# Minibinder replacements at the surface of a bacterial acyltransferase

The target is a bacterial acyltransferase, or possibly one domain of it.

Target sequence: MEAPNHLKIGNDVYIGKYCTIECDGSIGNHVLIANNVGLIGRYDHDFGTIGVPVRQSPWIGDADYNGPGKGLRICIEDDVWVGYGSILLSGITIGRGAIIAAGSVVTRDIPAYGIAVGNPAIVKKYRFTPAQILEHEKCLGQETFHSLNHT

Starting binder: SSEQELQAKVIAAVTILYRFLRKSQPKMSADEIIAFLEKALEGPTLKEQLEELRKIMRALAGSKEFREFVKENGSSAEAALLNN

In silico complex, binder last:
Amino acid sequence: MEAPNHLKIGNDVYIGKYCTIECDGSIGNHVLIANNVGLIGRYDHDFGTIGVPVRQSPWIGDADYNGPGKGLRICIEDDVWVGYGSILLSGITIGRGAIIAAGSVVTRDIPAYGIAVGNPAIVKKYRFTPAQILEHEKCLGQETFHSLNHT
Amino acid sequence: SSEQELQAKVIAAVTILYRFLRKSQPKMSADEIIAFLEKALEGPTLKEQLEELRKIMRALAGSKEFREFVKENGSSAEAALLNN
Repeated sequence: MEAPNHLKIGNDVYIGKYCTIECDGSIGNHVLIANNVGLIGRYDHDFGTIGVPVRQSPWIGDADYNGPGKGLRICIEDDVWVGYGSILLSGITIGRGAIIAAGSVVTRDIPAYGIAVGNPAIVKKYRFTPAQILEHEKCLGQETFHSLNHT
Repeated sequence: SSEQELQAKVIAAVTILYRFLRKSQPKMSADEIIAFLEKALEGPTLKEQLEELRKIMRALAGSKEFREFVKENGSSAEAALLNN
């Protein structure tokens, strides 16, 4: 871990074991990051120069690097669940309330409340109907969470 | 599918509108905002629901506060609903 990464993390966040966090960004509130999740750079090497092997290419960790991927971040919004073993590439936003199915590779933004699956991850369905979203958002804004396990 | 695309847009619109109105309309209760937005959802099809939600968004599009809210709090999908 030679290059520092700046990651702002909100409240009520769980980050599982064996995660790799090698990208700048933010995680909101009420987020669950399962085990073995990768938050990684999309363009860590500038691989496009003819005659230059990847091992010798410019690297995003170099002090004077100004190639692709520079400044890209990952934004994970509130109430997101990132499933076991998923990989998120820099330059994306995981929208509020979204769910990333286990083992997904997320290369593009995921809309709010989308349930995304696969490699590349695509939205297969939505977590709630629009009416359910309104009630859910009311509860989140009032910080009134329904208890899931009383006795 | 086009059904999934409409659903995505309805969800994006209703989510960003609720959050904006909660911030921008402090005199409205959460239930009043919900009732207002649920009128847009009364249409029998997703296409009709989206059109009603887009009318609300177009009415707000002249507001610098709304455009800034969408930029700060939305994804590219929400921003596209403003016909950027």

All structures and binding changes here are computational predictions, not experimental observations.

## Facing the target's helix

The first mutant combined Thr15→His, Asp31→Asn, Glu38→Ala and Glu78→Gln, and its predicted affinity was far lower than that of the starting design, the initial reference. His15, on binder helix 1, gained a hydrogen bond to target Glu137. On helix 2, however, Asn31 kept a hydrogen bond to target Lys138 without the former salt bridge, while positions 38 and 78 lost faint contacts. Losing the charge pair may have hurt, but no replacement was isolated.

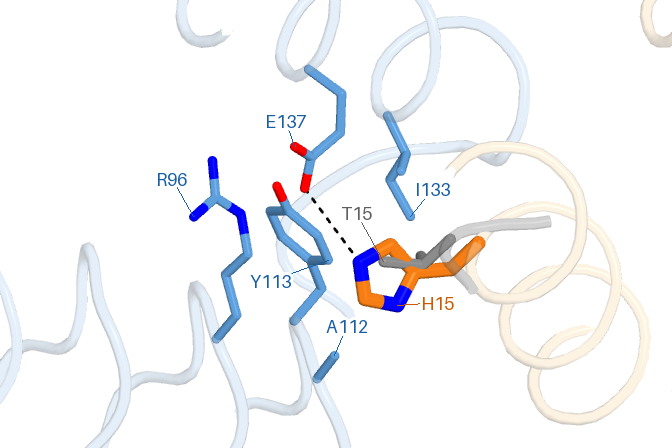
Thr15→His near target Tyr113, Ile133 and Glu137, with the old side chain gray, the new one orange and target residues blue. In every panel, a dashed line is a polar contact in that particular model; the text counts only contacts that most of the models share.

Ile34→Phe, on helix 2, was predicted to impair binding. The ring kept isoleucine's contacts with target Leu134 and Lys138 and also reached Glu135. The added contact did not pay off, perhaps because an aromatic ring fitted this partly charged patch poorly.

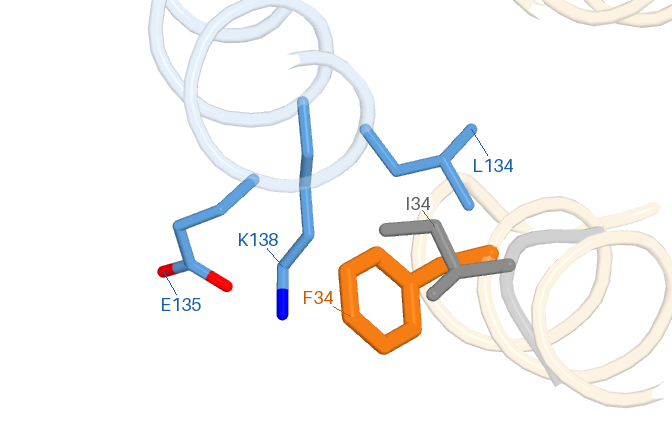
Ile34→Phe with target Leu134, Glu135 and Lys138.

Val14→Ile, on helix 1, left predicted affinity about the same. Both side chains rested against target Pro130 and Leu134, so the extra carbon found no new partner.

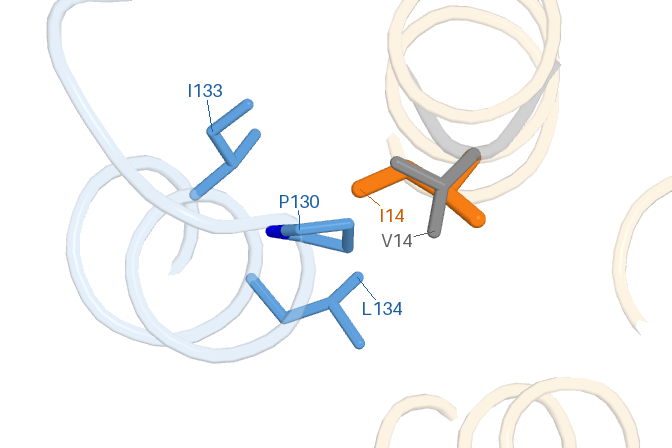
Val14→Ile with target Pro130, Ile133 and Leu134.

Thr15→Leu was predicted to improve binding and became the reference. Threonine had only grazed target Tyr113, Ile133 and Glu137, whereas leucine settled against them. A longer, nonpolar side chain probably filled the space beside the tyrosine ring and isoleucine better. Elsewhere, binder Gln4 gained a backbone hydrogen bond to target Tyr126 and binder Ala8 met target Pro111, although binder Val14 and Arg19 loosened their contacts.

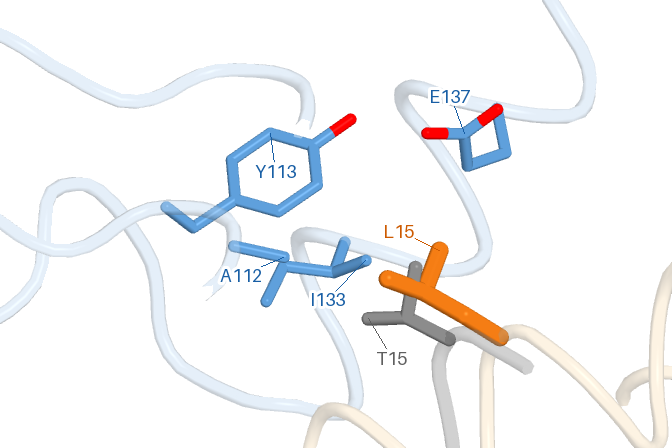
Thr15→Leu with target Ala112, Tyr113, Ile133 and Glu137.

## Across helices 1 and 2

Gln4→Ser, Leu15→His, Asp31→Ala and Leu37→Arg together underperformed badly in silico. No reliable bound arrangement emerged, so the new contacts were unknown. The mutant removed the aspartate that paired with target Lys138, made position 15 polar, and put a charge where leucine had covered target Leu134. Any of these could have contributed.

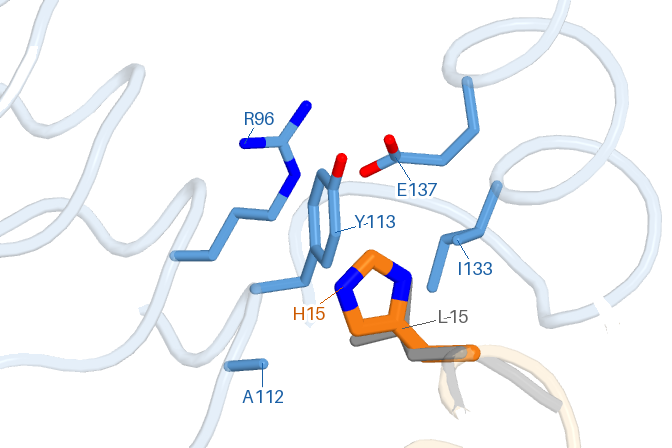
Leu15→His, laid onto the earlier design's pose, near target Tyr113, Ile133 and Glu137.

With Ala8→Gly, Ile11→Leu, Leu15→Lys and Ile34→Phe, predicted affinity was much lower. The binder could not be placed with confidence. In the reference, Ile11 had nestled among target Ala112, Tyr126 and Ile133, where its shape may have mattered. Glycine tends to destabilize helices, and lysine brought charge to a largely nonpolar site, but only Phe34 had been tested alone.

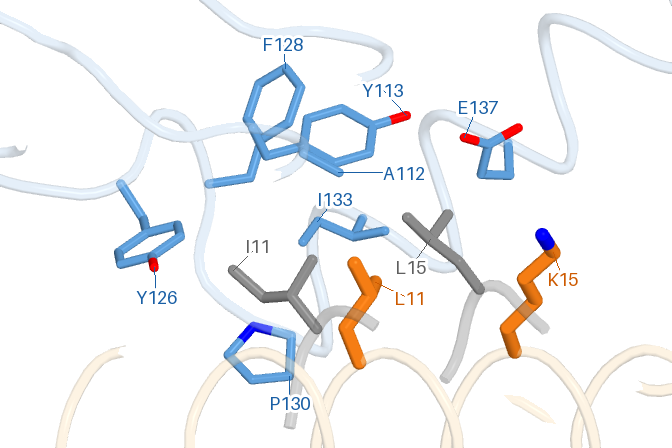
Ile11→Leu and Leu15→Lys with target Tyr113, Tyr126, Ile133 and Glu137.

## The binder's loop and helix 1

Gln25→His made no appreciable difference in silico. Neither side chain at this loop position made lasting contact with the target.

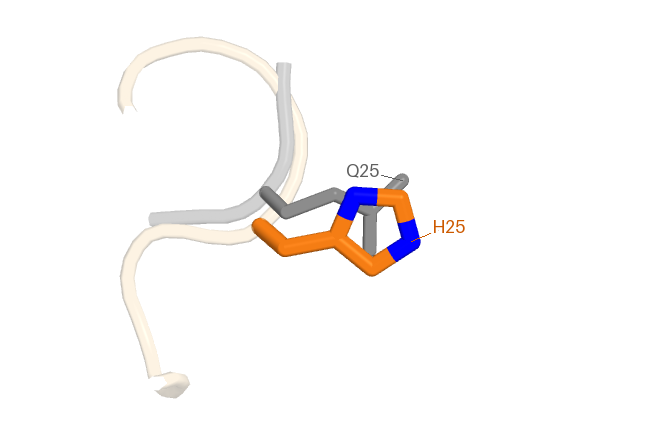
Gln25→His, with no target residue close enough to draw.

Val14→Ile, now on the Leu15 reference, again left predicted binding essentially unchanged. Valine had only brushed target Leu134, while isoleucine lay against Pro130, Ile133 and Leu134. Binder Leu15 lost its contact with Ile133, however, so the neighbors may simply have traded the same surface.

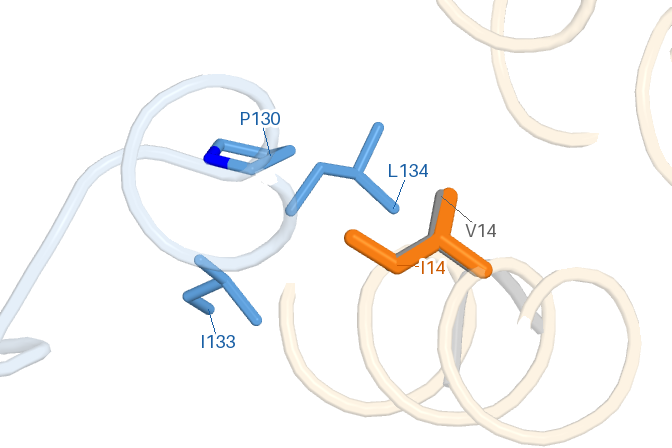
Val14→Ile beside target Pro130, Ile133 and Leu134.

For Met28→Leu, predicted affinity held level. This loop position had no steady target partner before or after, and a new contact between binder Gln4 and target Tyr126 brought no evident benefit.

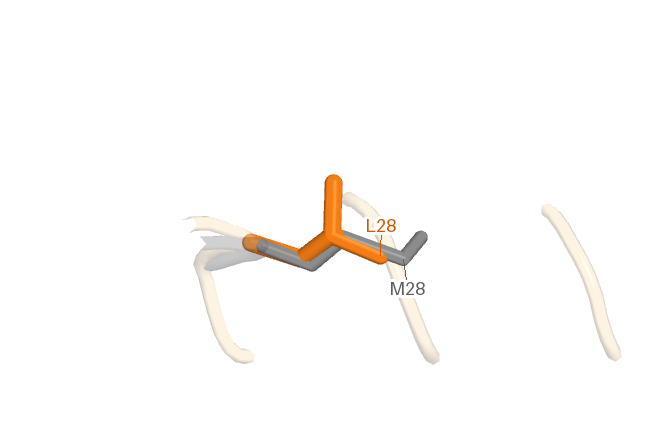
Met28→Leu, with no target residue within drawing range.

## The target's strand and the surrounding contacts

Gln4→Leu, Val14→Phe, Tyr18→Leu and Asp31→Glu were together predicted to impair binding severely. The complex was too uncertain to read contacts from. Leucine could not have reproduced Gln4's side-chain hydrogen bond to the backbone of target Lys124. The mutant also added bulk at position 14, removed the ring lying on target Leu134 and Glu137, and lengthened the salt-bridging side chain. These effects could not be separated.

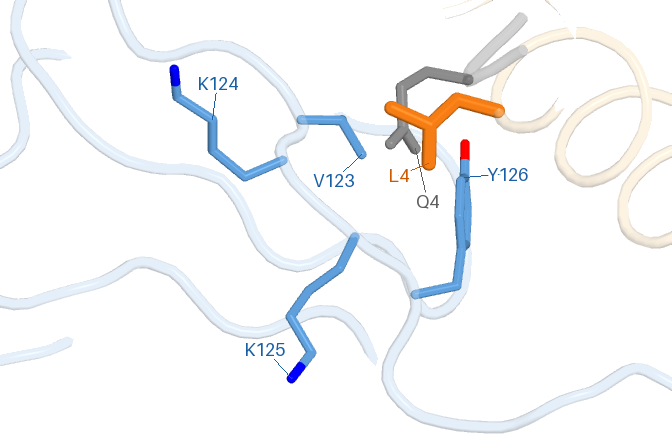
Gln4→Leu with target Val123, Lys124, Lys125 and Tyr126.

The mutant carrying Gln4→Met, Glu38→Asn, Ser76→Pro and Leu82→Ala outperformed the reference in silico, and all four replacements were carried forward. Met4, early in helix 1, gave up the hydrogen bond to target Lys124, kept the backbone bond to Tyr126 and laid its side chain against that tyrosine. Binder Val14 also regained target Leu134. Position 38 still only skimmed target Ala131 and Leu134, while 76 and 82, on helix 5, had no steady target contact. Flexible, nonpolar methionine suits an aromatic neighbor, but the gain could be credited only to the set.

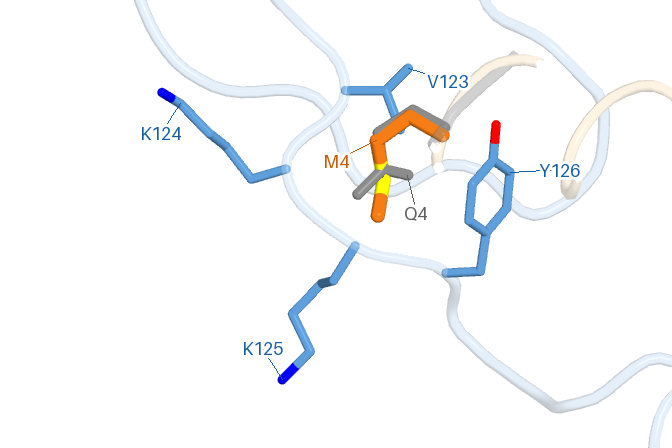
Gln4→Met with target Val123, Lys124, Lys125 and Tyr126.

## Around target Leu134

Tyr18→Lys, on helix 1, lowered predicted affinity. Lysine still touched target Leu134 and Glu137, but no salt bridge to the glutamate appeared, and binder Val14 lost its hold on Leu134. The broad tyrosine ring probably covered this surface better than a thin, charged chain.

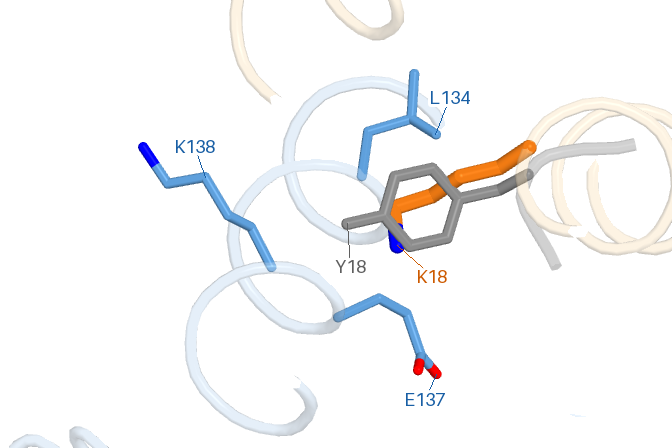
Tyr18→Lys with target Leu134, Glu137 and Lys138.

Ile34→Tyr underperformed by a wide margin in silico. Both residues contacted target Leu134, Glu135 and Lys138, and binder Asp31 even lost its close approach to the like-charged target Glu135, so the contacts did not explain the drop. Taken with Phe34, the result suggested that aromatic bulk fitted poorly here.

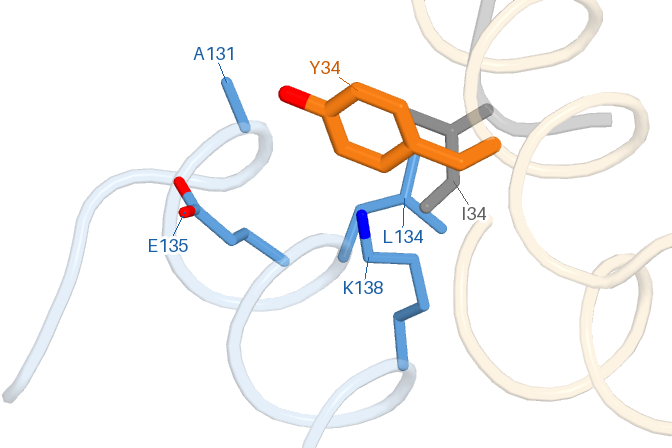
Ile34→Tyr with target Ala131, Leu134, Glu135 and Lys138.

## Around target Tyr126

Met4→Trp was predicted to weaken binding. The backbone hydrogen bond to target Tyr126 survived, but the side chain now leaned on target Lys124 instead of the tyrosine. The rigid indole may have been unable to settle where methionine had.

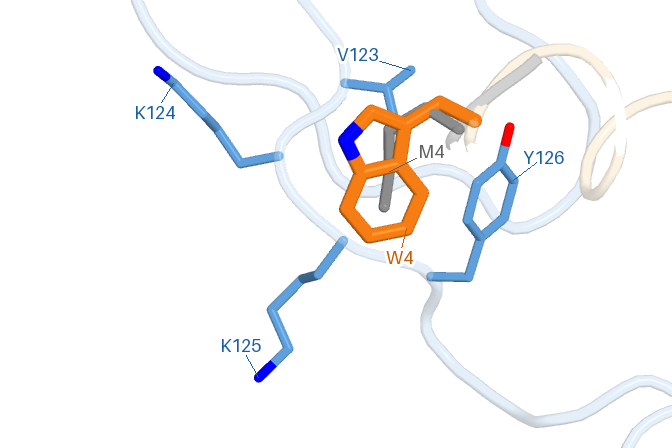
Met4→Trp with target Val123, Lys124, Lys125 and Tyr126.

Gln7→Glu, on helix 1, had little effect on predicted affinity. Glutamate rested against target Tyr126 as glutamine had, suggesting that charge was tolerated here. Binder Met4 additionally reached target Val123, Lys124 and Lys125, without a clear gain.

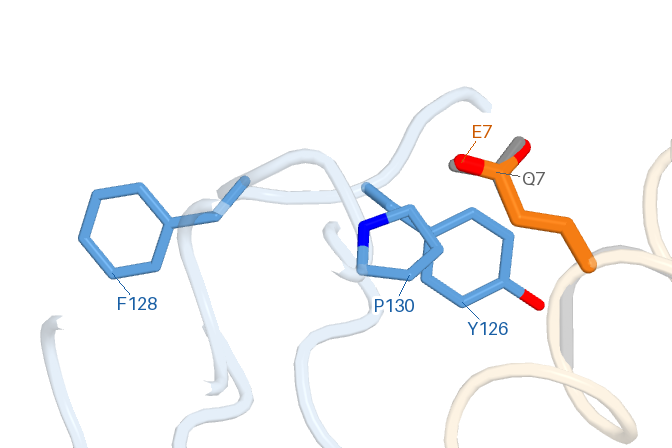
Gln7→Glu with target Tyr126, Phe128 and Pro130.

Gln7→Asn performed about as well as the reference in silico, and the reference stayed. The shorter amide still reached target Tyr126, while binder Met4 picked up target Lys124. Side-chain length therefore seemed to matter little over this range.

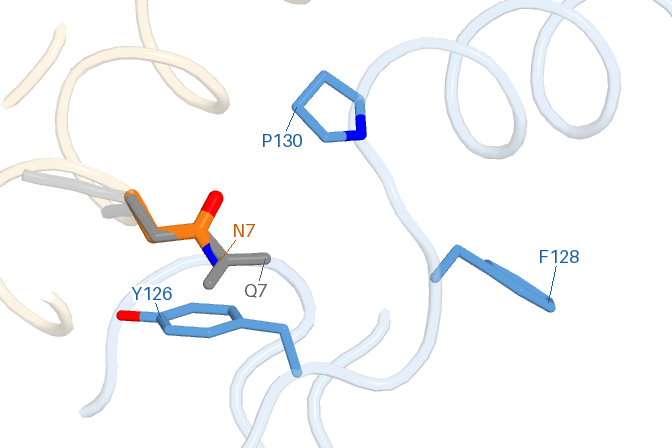
Gln7→Asn with target Tyr126, Phe128 and Pro130.

## What this target wants from a binder

The best design carried Gln4→Met, Thr15→Leu, Glu38→Asn, Ser76→Pro and Leu82→Ala. Its predicted affinity was far higher than the starting design's, and its interface was modelled with confidence.

Final binder: SSEMELQAKVIAAVLILYRFLRKSQPKMSADEIIAFLNKALEGPTLKEQLEELRKIMRALAGSKEFREFVKENGSPAEAALANN

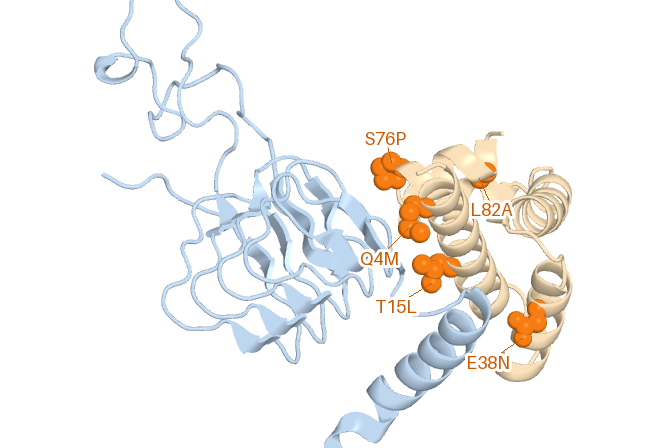
The final complex, with the target pale blue, the binder pale orange and side chains that differ from the start as orange spheres.

The predictions favored a mostly nonpolar face on binder helices 1 and 2. On helix 1, the clearest preference was leucine over threonine at 15, against target Tyr113 and Glu137. Methionine did better than tryptophan at 4, beside target Tyr126, and tyrosine better than lysine at 18, over target Leu134 and Glu137. Position 14 accepted valine or isoleucine, and position 7 glutamine, glutamate or asparagine. Binder Ala8, Val10 and Ile11 completed this face, meeting target Pro111, Pro130 and the Tyr126/Ile133 patch respectively, though none was varied alone.

On helix 2, the predictions favored isoleucine at 34, with Leu37 and Leu41 covering target Leu134 and Pro130, and Ala30 and Asp31 meeting target Lys138. The Asp31 salt bridge persisted in every reference, but its value was never isolated.

The replacements to avoid, by these predictions, were aromatic rings at 34, tryptophan at 4 and lysine at 18. Histidine and lysine at 15 were also suspect, though they appeared only in combinations. The replacements at loop positions 25 and 28 offered nothing, and extra contacts alone did not guarantee higher predicted affinity.